The target is a CheY-like chemotaxis protein from Novispirillum itersonii.

Target sequence: MTHRVLFVDDEKNVLSALRRTFHSDFLVETAGNAPEALKKFMAGEVFAVTITDMDMPGVTGRQLVQQIRRIAPWTARIILTGKPSIDTATEMLANDEIYRYLLKPSSPEKLREAIQEGIQWHIAKVEELGGINPGIILSSVRDLMPGDEITADVVSTQGNVLVRRGSIADAATIDALRRLEEAGRLITRVPVRRFS

Starting nanobody, numbered sequentially along the chain: QVQLVETGGGLVQAGGSLRLSCAASGNTSSILAMGWYRQAPGKQRELVAAILLGGIKLYADSVQGRFTISRDNAKNAVYLQMNSLTPEDTAVYFCNAQAASPRRPGAVYYYWGQGTQVTVSS

Computed backbone of the complex, before any changes:
């Protein structure tokens, strides 16, 4: 099962490097600022883990993780900062604002481990909550229903977009996705907005 | 449960302005975010603007600088001021609210209005 991971940083070169490093491990998405990241959550995308820089202009990484905690509590929240503060880290962990506080630079191995542990936290949180929420369902391909609005791009194991975000699933699309899953070319859950 | 009622849609000439309103009722203390989405015929529903608890405002790139979202906390209402309208803004506009569940701590519910038509003529 491949999980969707969001990296948030105002430095374009950092995002490019993170994407190159982790594209084979996770379904990587990036955002150049906190409003861009929040728009993805508001659109109905589901991330197992969000990793954000702390010091971003406008909306800070702390403000971002506070909002994610409110609107997407199933997402593990990791701060990655070049300007660490023990007092800030302690406060954020104690207030459950974040799952993990990491220093820049972190090796790819250390970051991969933190993300994998964050994915386990996410899986446990979804189980604790009994799912994502009544308005957004993290569906298996087998459980897709005609009329489901797909809220994130459905991507093959090779990186091809199979179904675009916002699409309404029909029987033919569901059958095609099931065949691809059986062939091992689709290994992710599909976030959907299901009405009534 | 939260109920949403949109008002303020209509027909307007290109370059004109409209102000949409969305009033929330019911369990409004649970609201974490309110916003506007739009859907044109044959197109995907898209986020237009949102205002989160704590005041952060979000805008789609296509409306940045032309549209302004605001909130009246006393009335539990959200407004979308739409200026410099073009025919590409023609769509049904839906109010949305995201609200915390009292029964499932950490669960988030989505509520939608019925939609209001905005038509921008050339």

All structures and binding effects here are inferred by computation rather than observed.

## Mutant 1

Is predicted binding impaired by mutating tyrosine 59 to phenylalanine and tyrosine 109 to aspartate? The nanobody's Tyr59 (CDR2) makes a backbone hydrogen bond to target Lys39, and Tyr109 (CDR3) rests on target Pro134.

Yes, impaired. No reliable pose emerges, so contacts cannot show which mutation is responsible.

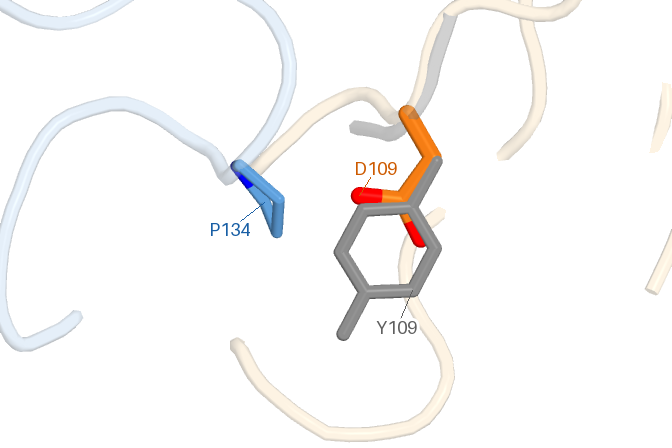
Tyrosine 109 to aspartate, overlaid on the parent's pose near Pro134, with the old side chain gray, the new orange and the target blue. Only one of the repeated predictions is pictured each time, with dashes for its possible hydrogen bonds; some don't hold up in repeat predictions, and the text doesn't count them.

## Mutant 2

Should leucine 52 to tyrosine and leucine 58 to glycine go into affinity maturation? Both CDR2 leucines touch target Leu38, with Leu52 also reaching Gln67, and Leu58 reaching Pro35 and Lys39.

No; they seem to undermine predicted binding severely. The placement becomes uncertain. Tyrosine may crowd the patch, while glycine removes a hydrophobic side chain.

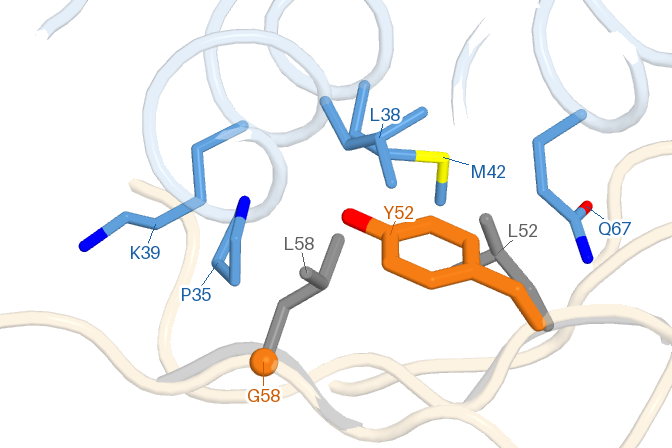
Leucine 52 to tyrosine and leucine 58 to glycine, overlaid near target Leu38, Lys39 and Gln67.

## Mutant 3

With leucine 58 to phenylalanine and arginine 104 to tryptophan, is the nanobody expected to bind less well than the parent sequence? Leu58 covers target Pro35, Leu38 and Lys39; Arg104 (CDR3) hydrogen-bonds to the backbone of target Leu129 and Gly130.

Yes, less well. The model finds no convincing arrangement, perhaps because one or both rings fit poorly.

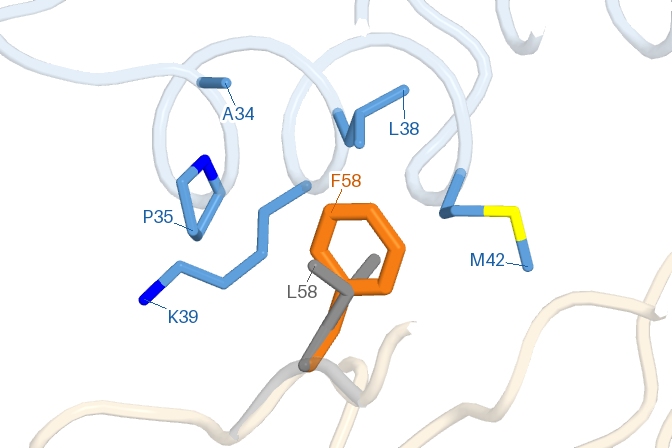
Leucine 58 to phenylalanine, overlaid near target Pro35, Leu38 and Lys39.

## Mutant 4

Is modelled binding better after tyrosine 109 to tryptophan, or not? Tyr109 lies against target Pro134.

Better, yes, and this becomes the parent sequence. The pose shifts and Trp109 has no consistent partner, leaving the gain unexplained by its contacts.

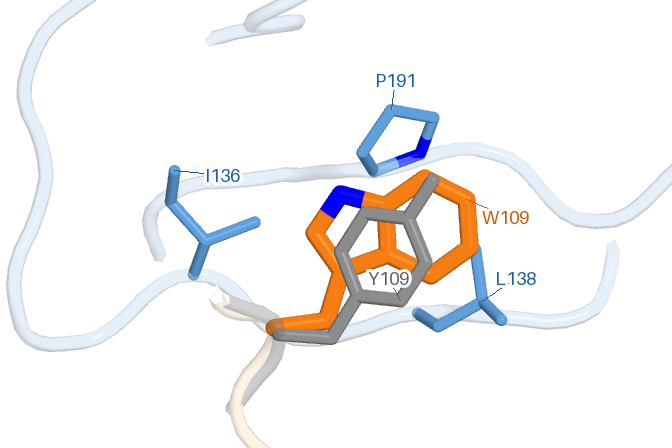
Tyrosine 109 to tryptophan, with target Ile136, Leu138 and Pro191.

## Mutant 5

Does pairing isoleucine 56 to valine with tyrosine 59 to asparagine improve predicted binding, or is it a liability? Ile56 (CDR2) touches target Leu38, Val59 and Gln67, and Tyr59's backbone bonds to target Lys39.

It's a liability. The nanobody docks differently, with Val56 on target Leu102 and Leu103 and Asn59 lacking a stable contact. The smaller side chains may no longer hold CDR2 in place.

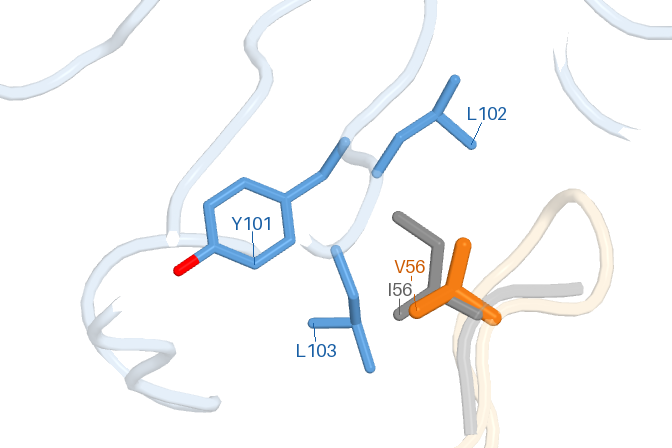
Isoleucine 56 to valine, with target Tyr101, Leu102 and Leu103.

## Mutant 6

Is computed binding impaired by valine 108 to isoleucine and tyrosine 110 to asparagine? In CDR3, Val108 meets target Ile71 and Pro73, while Tyr110 spans target Asn133, Gly135 and Ile136.

Yes, impaired. In a shifted pose, Ile108 keeps both partners but Asn110 retains only Gly135, so losing the broad ring is the likelier cause.

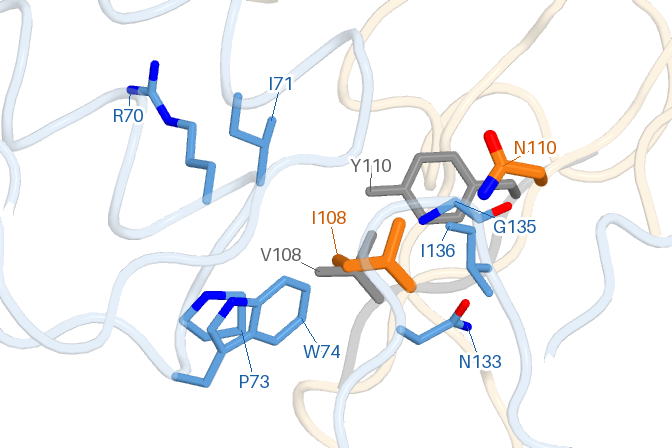
Valine 108 to isoleucine and tyrosine 110 to asparagine, with target Ile71, Pro73 and Gly135.

## Mutant 7

Should leucine 53 to methionine and tyrosine 59 to leucine be carried forward? Leu53 (CDR2) leans on target Arg70, and the backbones of Leu53 and Tyr59 hydrogen-bond to target Gln67 and Lys39 respectively.

No; predicted binding falls sharply, and no dependable pose remains. Both replacements could still make backbone bonds, so Tyr59's side chain may matter for supporting the loop, though it is not tested alone.

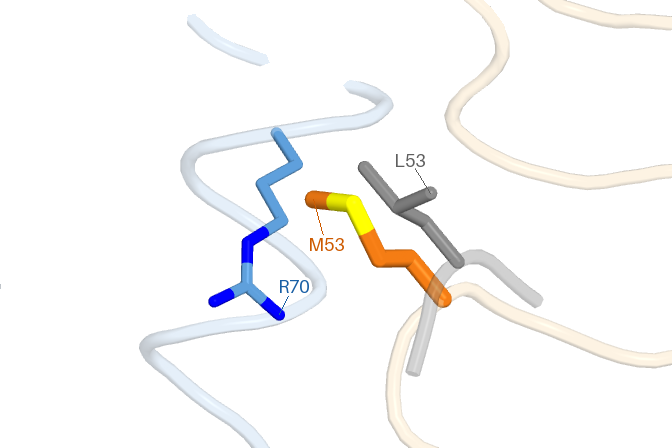
Leucine 53 to methionine, with target Arg70.

## Mutant 8

Is a mutant with leucine 53 to tyrosine and tyrosine 111 to glutamate predicted to bind less well? Leu53 engages target Gln67 and Arg70, while Tyr111 (CDR3) has no regular partner.

No, about as well, and the parent sequence stays. Tyr53 keeps both interactions and Glu111 remains free, suggesting some tolerance at both positions. As the pose shifts, Leu52 gains target Met42, but Ile56 loses target Leu38 and Tyr110 loses target Ile136.

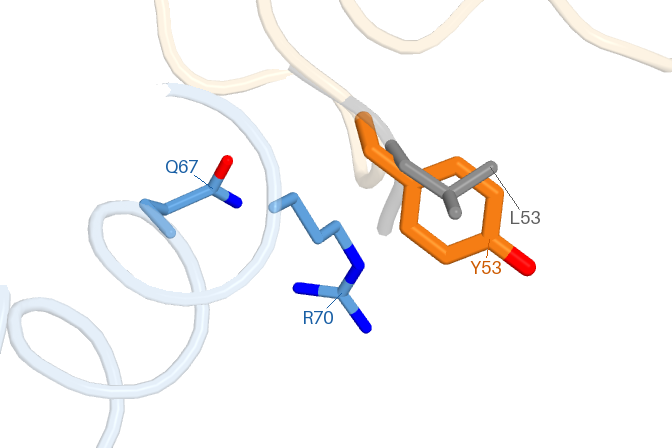
Leucine 53 to tyrosine, with target Gln67 and Arg70.

## Mutant 9

Is predicted binding better after glutamine 98 to methionine and valine 108 to isoleucine, or not? Gln98 (CDR3) sits against target Met42, and Val108 against target Ile71 and Pro73.

Better, yes; both enter the parent sequence. Met98 reaches Met42 and Ile71, plausibly suiting these nonpolar neighbours better than an amide does. Ile108 gives up Ile71, keeps Pro73 and makes a backbone hydrogen bond to target Asn133. Framework Phe94 and Trp112 pick up target Leu138 and Ile136 respectively. Either mutation may contribute.

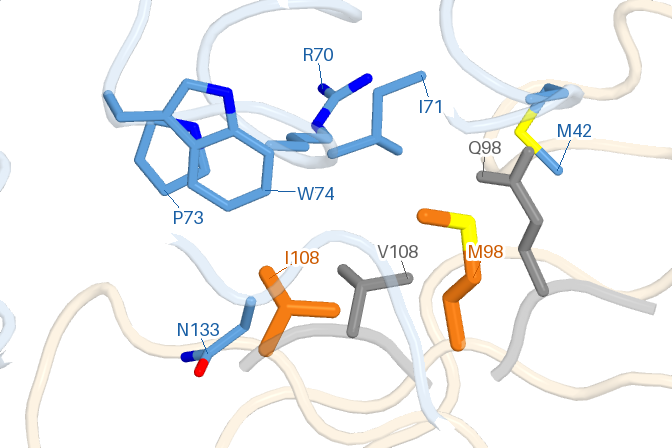
Glutamine 98 to methionine and valine 108 to isoleucine, with target Met42, Ile71, Pro73 and Asn133.

## Mutant 10

Do leucine 58 to proline and arginine 104 to glutamate improve modelled binding, or are they a liability? Leu58 contacts target Pro35, Leu38 and Lys39; Arg104 bonds to target Leu129's backbone.

They're a liability. The pose moves, Pro58 misses Pro35, and Glu104 finds no lasting partner. The backbone bonds from Tyr59 and Ile108 also disappear. Proline may distort CDR2, and glutamate cannot donate arginine's hydrogen bond.

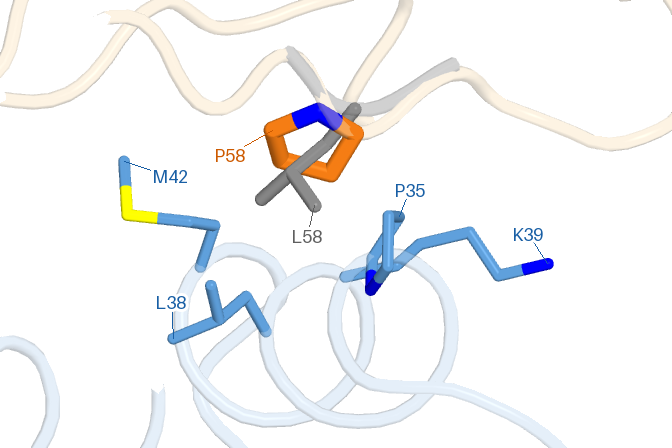
Leucine 58 to proline, with target Pro35, Leu38 and Lys39.

## Mutant 11

Is expected binding impaired by leucine 52 to arginine and tyrosine 110 to tryptophan? Leu52 adjoins target Leu38 and Gln67, and Tyr110 lies on target Gly135 and Ile136.

Yes, heavily, and the model cannot settle on a pose. A charge beside Leu38 is probably costly, and tryptophan may be too bulky.

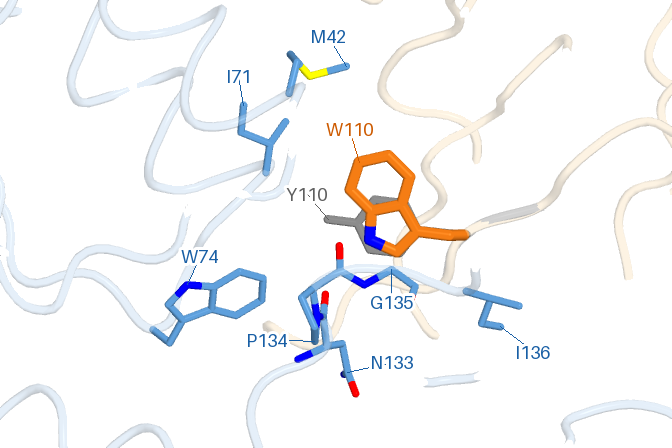
Tyrosine 110 to tryptophan, overlaid near target Asn133, Gly135 and Ile136.

## Mutant 12

Should alanine 33 to phenylalanine and isoleucine 56 to methionine go into affinity maturation? Ala33 (CDR1) touches target Met42, while Ile56 bridges target Leu38, Val59 and Gln67.

No; they seem to undermine computed binding. Phe33 meets target Ile71 instead of Met42, Met56 loses Leu38, and framework contacts with target Ile136 and Leu138 vanish. The large ring may be pushing the nanobody aside.

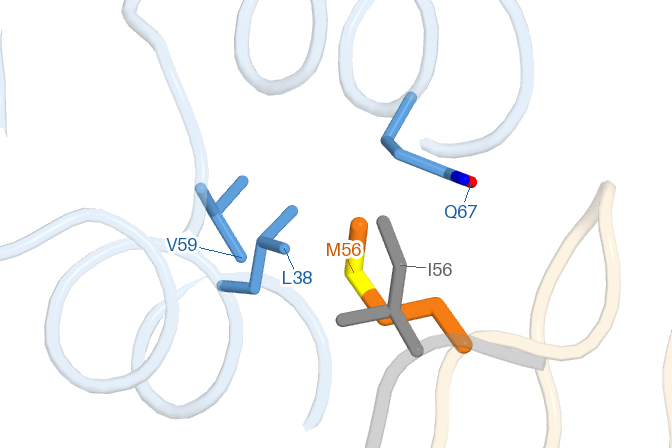
Isoleucine 56 to methionine, with target Leu38, Val59 and Gln67.

## Mutant 13

Is the nanobody predicted to bind less well with leucine 52 to methionine and leucine 58 to methionine? The leucines flank target Leu38, one toward Gln67 and the other toward Pro35 and Lys39.

Yes, far less well. Met52 trades Leu38 for target Ile71, while Met58 adds target Met42. In the altered pose, Leu53 loses its bond to target Gln67 and Ile108 leaves target Pro73. Leucine's branched shape apparently matters, beyond hydrophobicity alone.

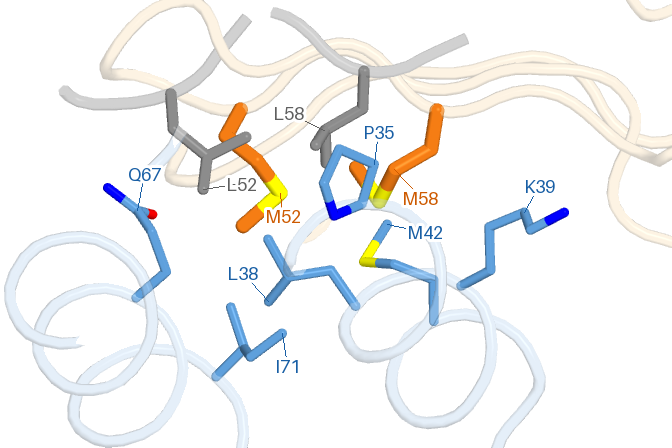
Leucines 52 and 58 to methionine, with target Leu38, Met42, Gln67 and Ile71.

## Mutant 14

Is modelled binding better after proline 102 to alanine and arginine 104 to isoleucine, or not? Pro102 (CDR3) makes no persistent contact, and Arg104 hydrogen-bonds to target Leu129's backbone.

Better, yes, and both are kept. Ala102 stays free, while Ile104 packs against target Ile132. The pose adjusts, bringing Ile108 onto target Trp74 and taking Tyr110 off target Gly135 and Ile136. Compact hydrophobic packing may outweigh the lost bond, or removing proline may relax the loop.

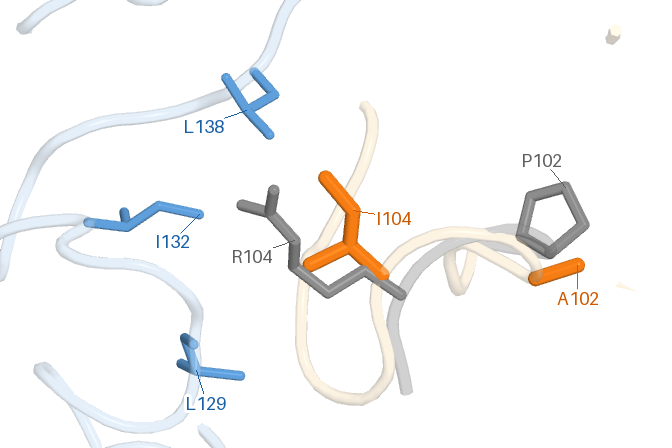
Arginine 104 to isoleucine and proline 102 to alanine, with target Leu129, Ile132 and Leu138.

## Mutant 15

Do leucine 32 to valine and tryptophan 109 to aspartate improve predicted binding, or are they a liability? Leu32 (CDR1) rests on target Arg70, and Trp109 now touches target Leu138 and Arg189.

They improve it and join the parent sequence. Val32 keeps Arg70, while Asp109 holds no steady contact. The nanobody resettles, perhaps aided by smaller side chains: Leu52, Ile104 and Tyr110 gain target Met42, Leu129 and Asn133 respectively, though Ile108 leaves Trp74. Asp109 also appears in mutant 1, so that loss may reflect Phe59 or the different background.

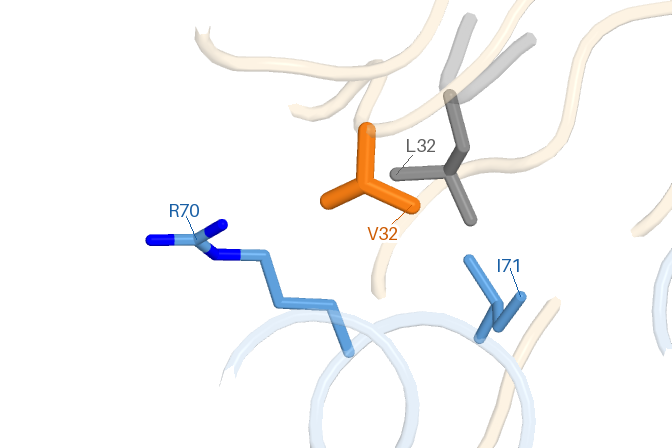
Leucine 32 to valine, with target Arg70 and Ile71.

## Mutant 16

Is computed binding impaired by alanine 33 to threonine and glycine 106 to leucine? Ala33 contacts target Met42, and Gly106 (CDR3) only grazes target Pro73 and Leu129.

Yes, greatly. Thr33 keeps Met42 and Leu106 packs against Pro73, but the pose shifts and Leu52 loses Met42. Position 33 may lack room, or CDR3 may need glycine's flexibility.

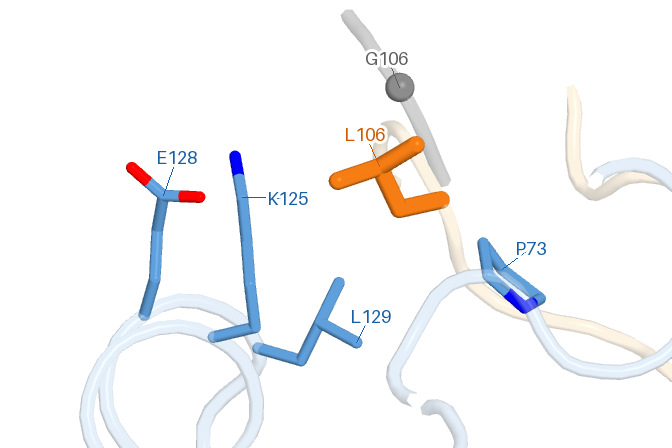
Glycine 106 to leucine, with target Pro73, Glu128 and Leu129.

## What the target favors

Mutant 15 is best overall, with a confidently modelled interface and far better predicted binding than the starting nanobody. It carries Val32, Met98, Ala102, Ile104, Ile108 and Asp109.

Final sequence: QVQLVETGGGLVQAGGSLRLSCAASGNTSSIVAMGWYRQAPGKQRELVAAILLGGIKLYADSVQGRFTISRDNAKNAVYLQMNSLTPEDTAVYFCNAMAASARIPGAIDYYWGQGTQVTVSS

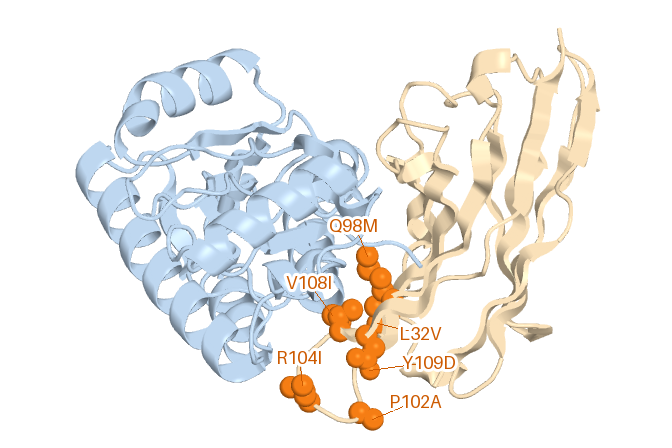
The final complex, with the target pale blue, the nanobody pale orange and mutated side chains as orange spheres.

The predictions favor branched aliphatic side chains at nanobody positions 52, 56 and 58, around target Leu38, with small Ala33 and flexible, nonpolar Met98 against target Met42. Polar anchors border this patch: Tyr59's backbone and an Asp61 salt bridge hold target Lys39, Tyr37 bonds to target Met42's backbone, and Leu53's backbone bonds to target Gln67. In CDR3, they favor isoleucines at 104 and 108 against target Leu129 and Pro73, and Tyr110 beside target Asn133 and Pro134. Positions 53, 109 and 111 appear more tolerant.

They argue against replacing Leu52, Ile56, Leu58, Tyr59 or Tyr110, enlarging Ala33 or Gly106, and placing tryptophan or glutamate at 104. Each of these warnings comes from paired mutations, so individual blame remains uncertain.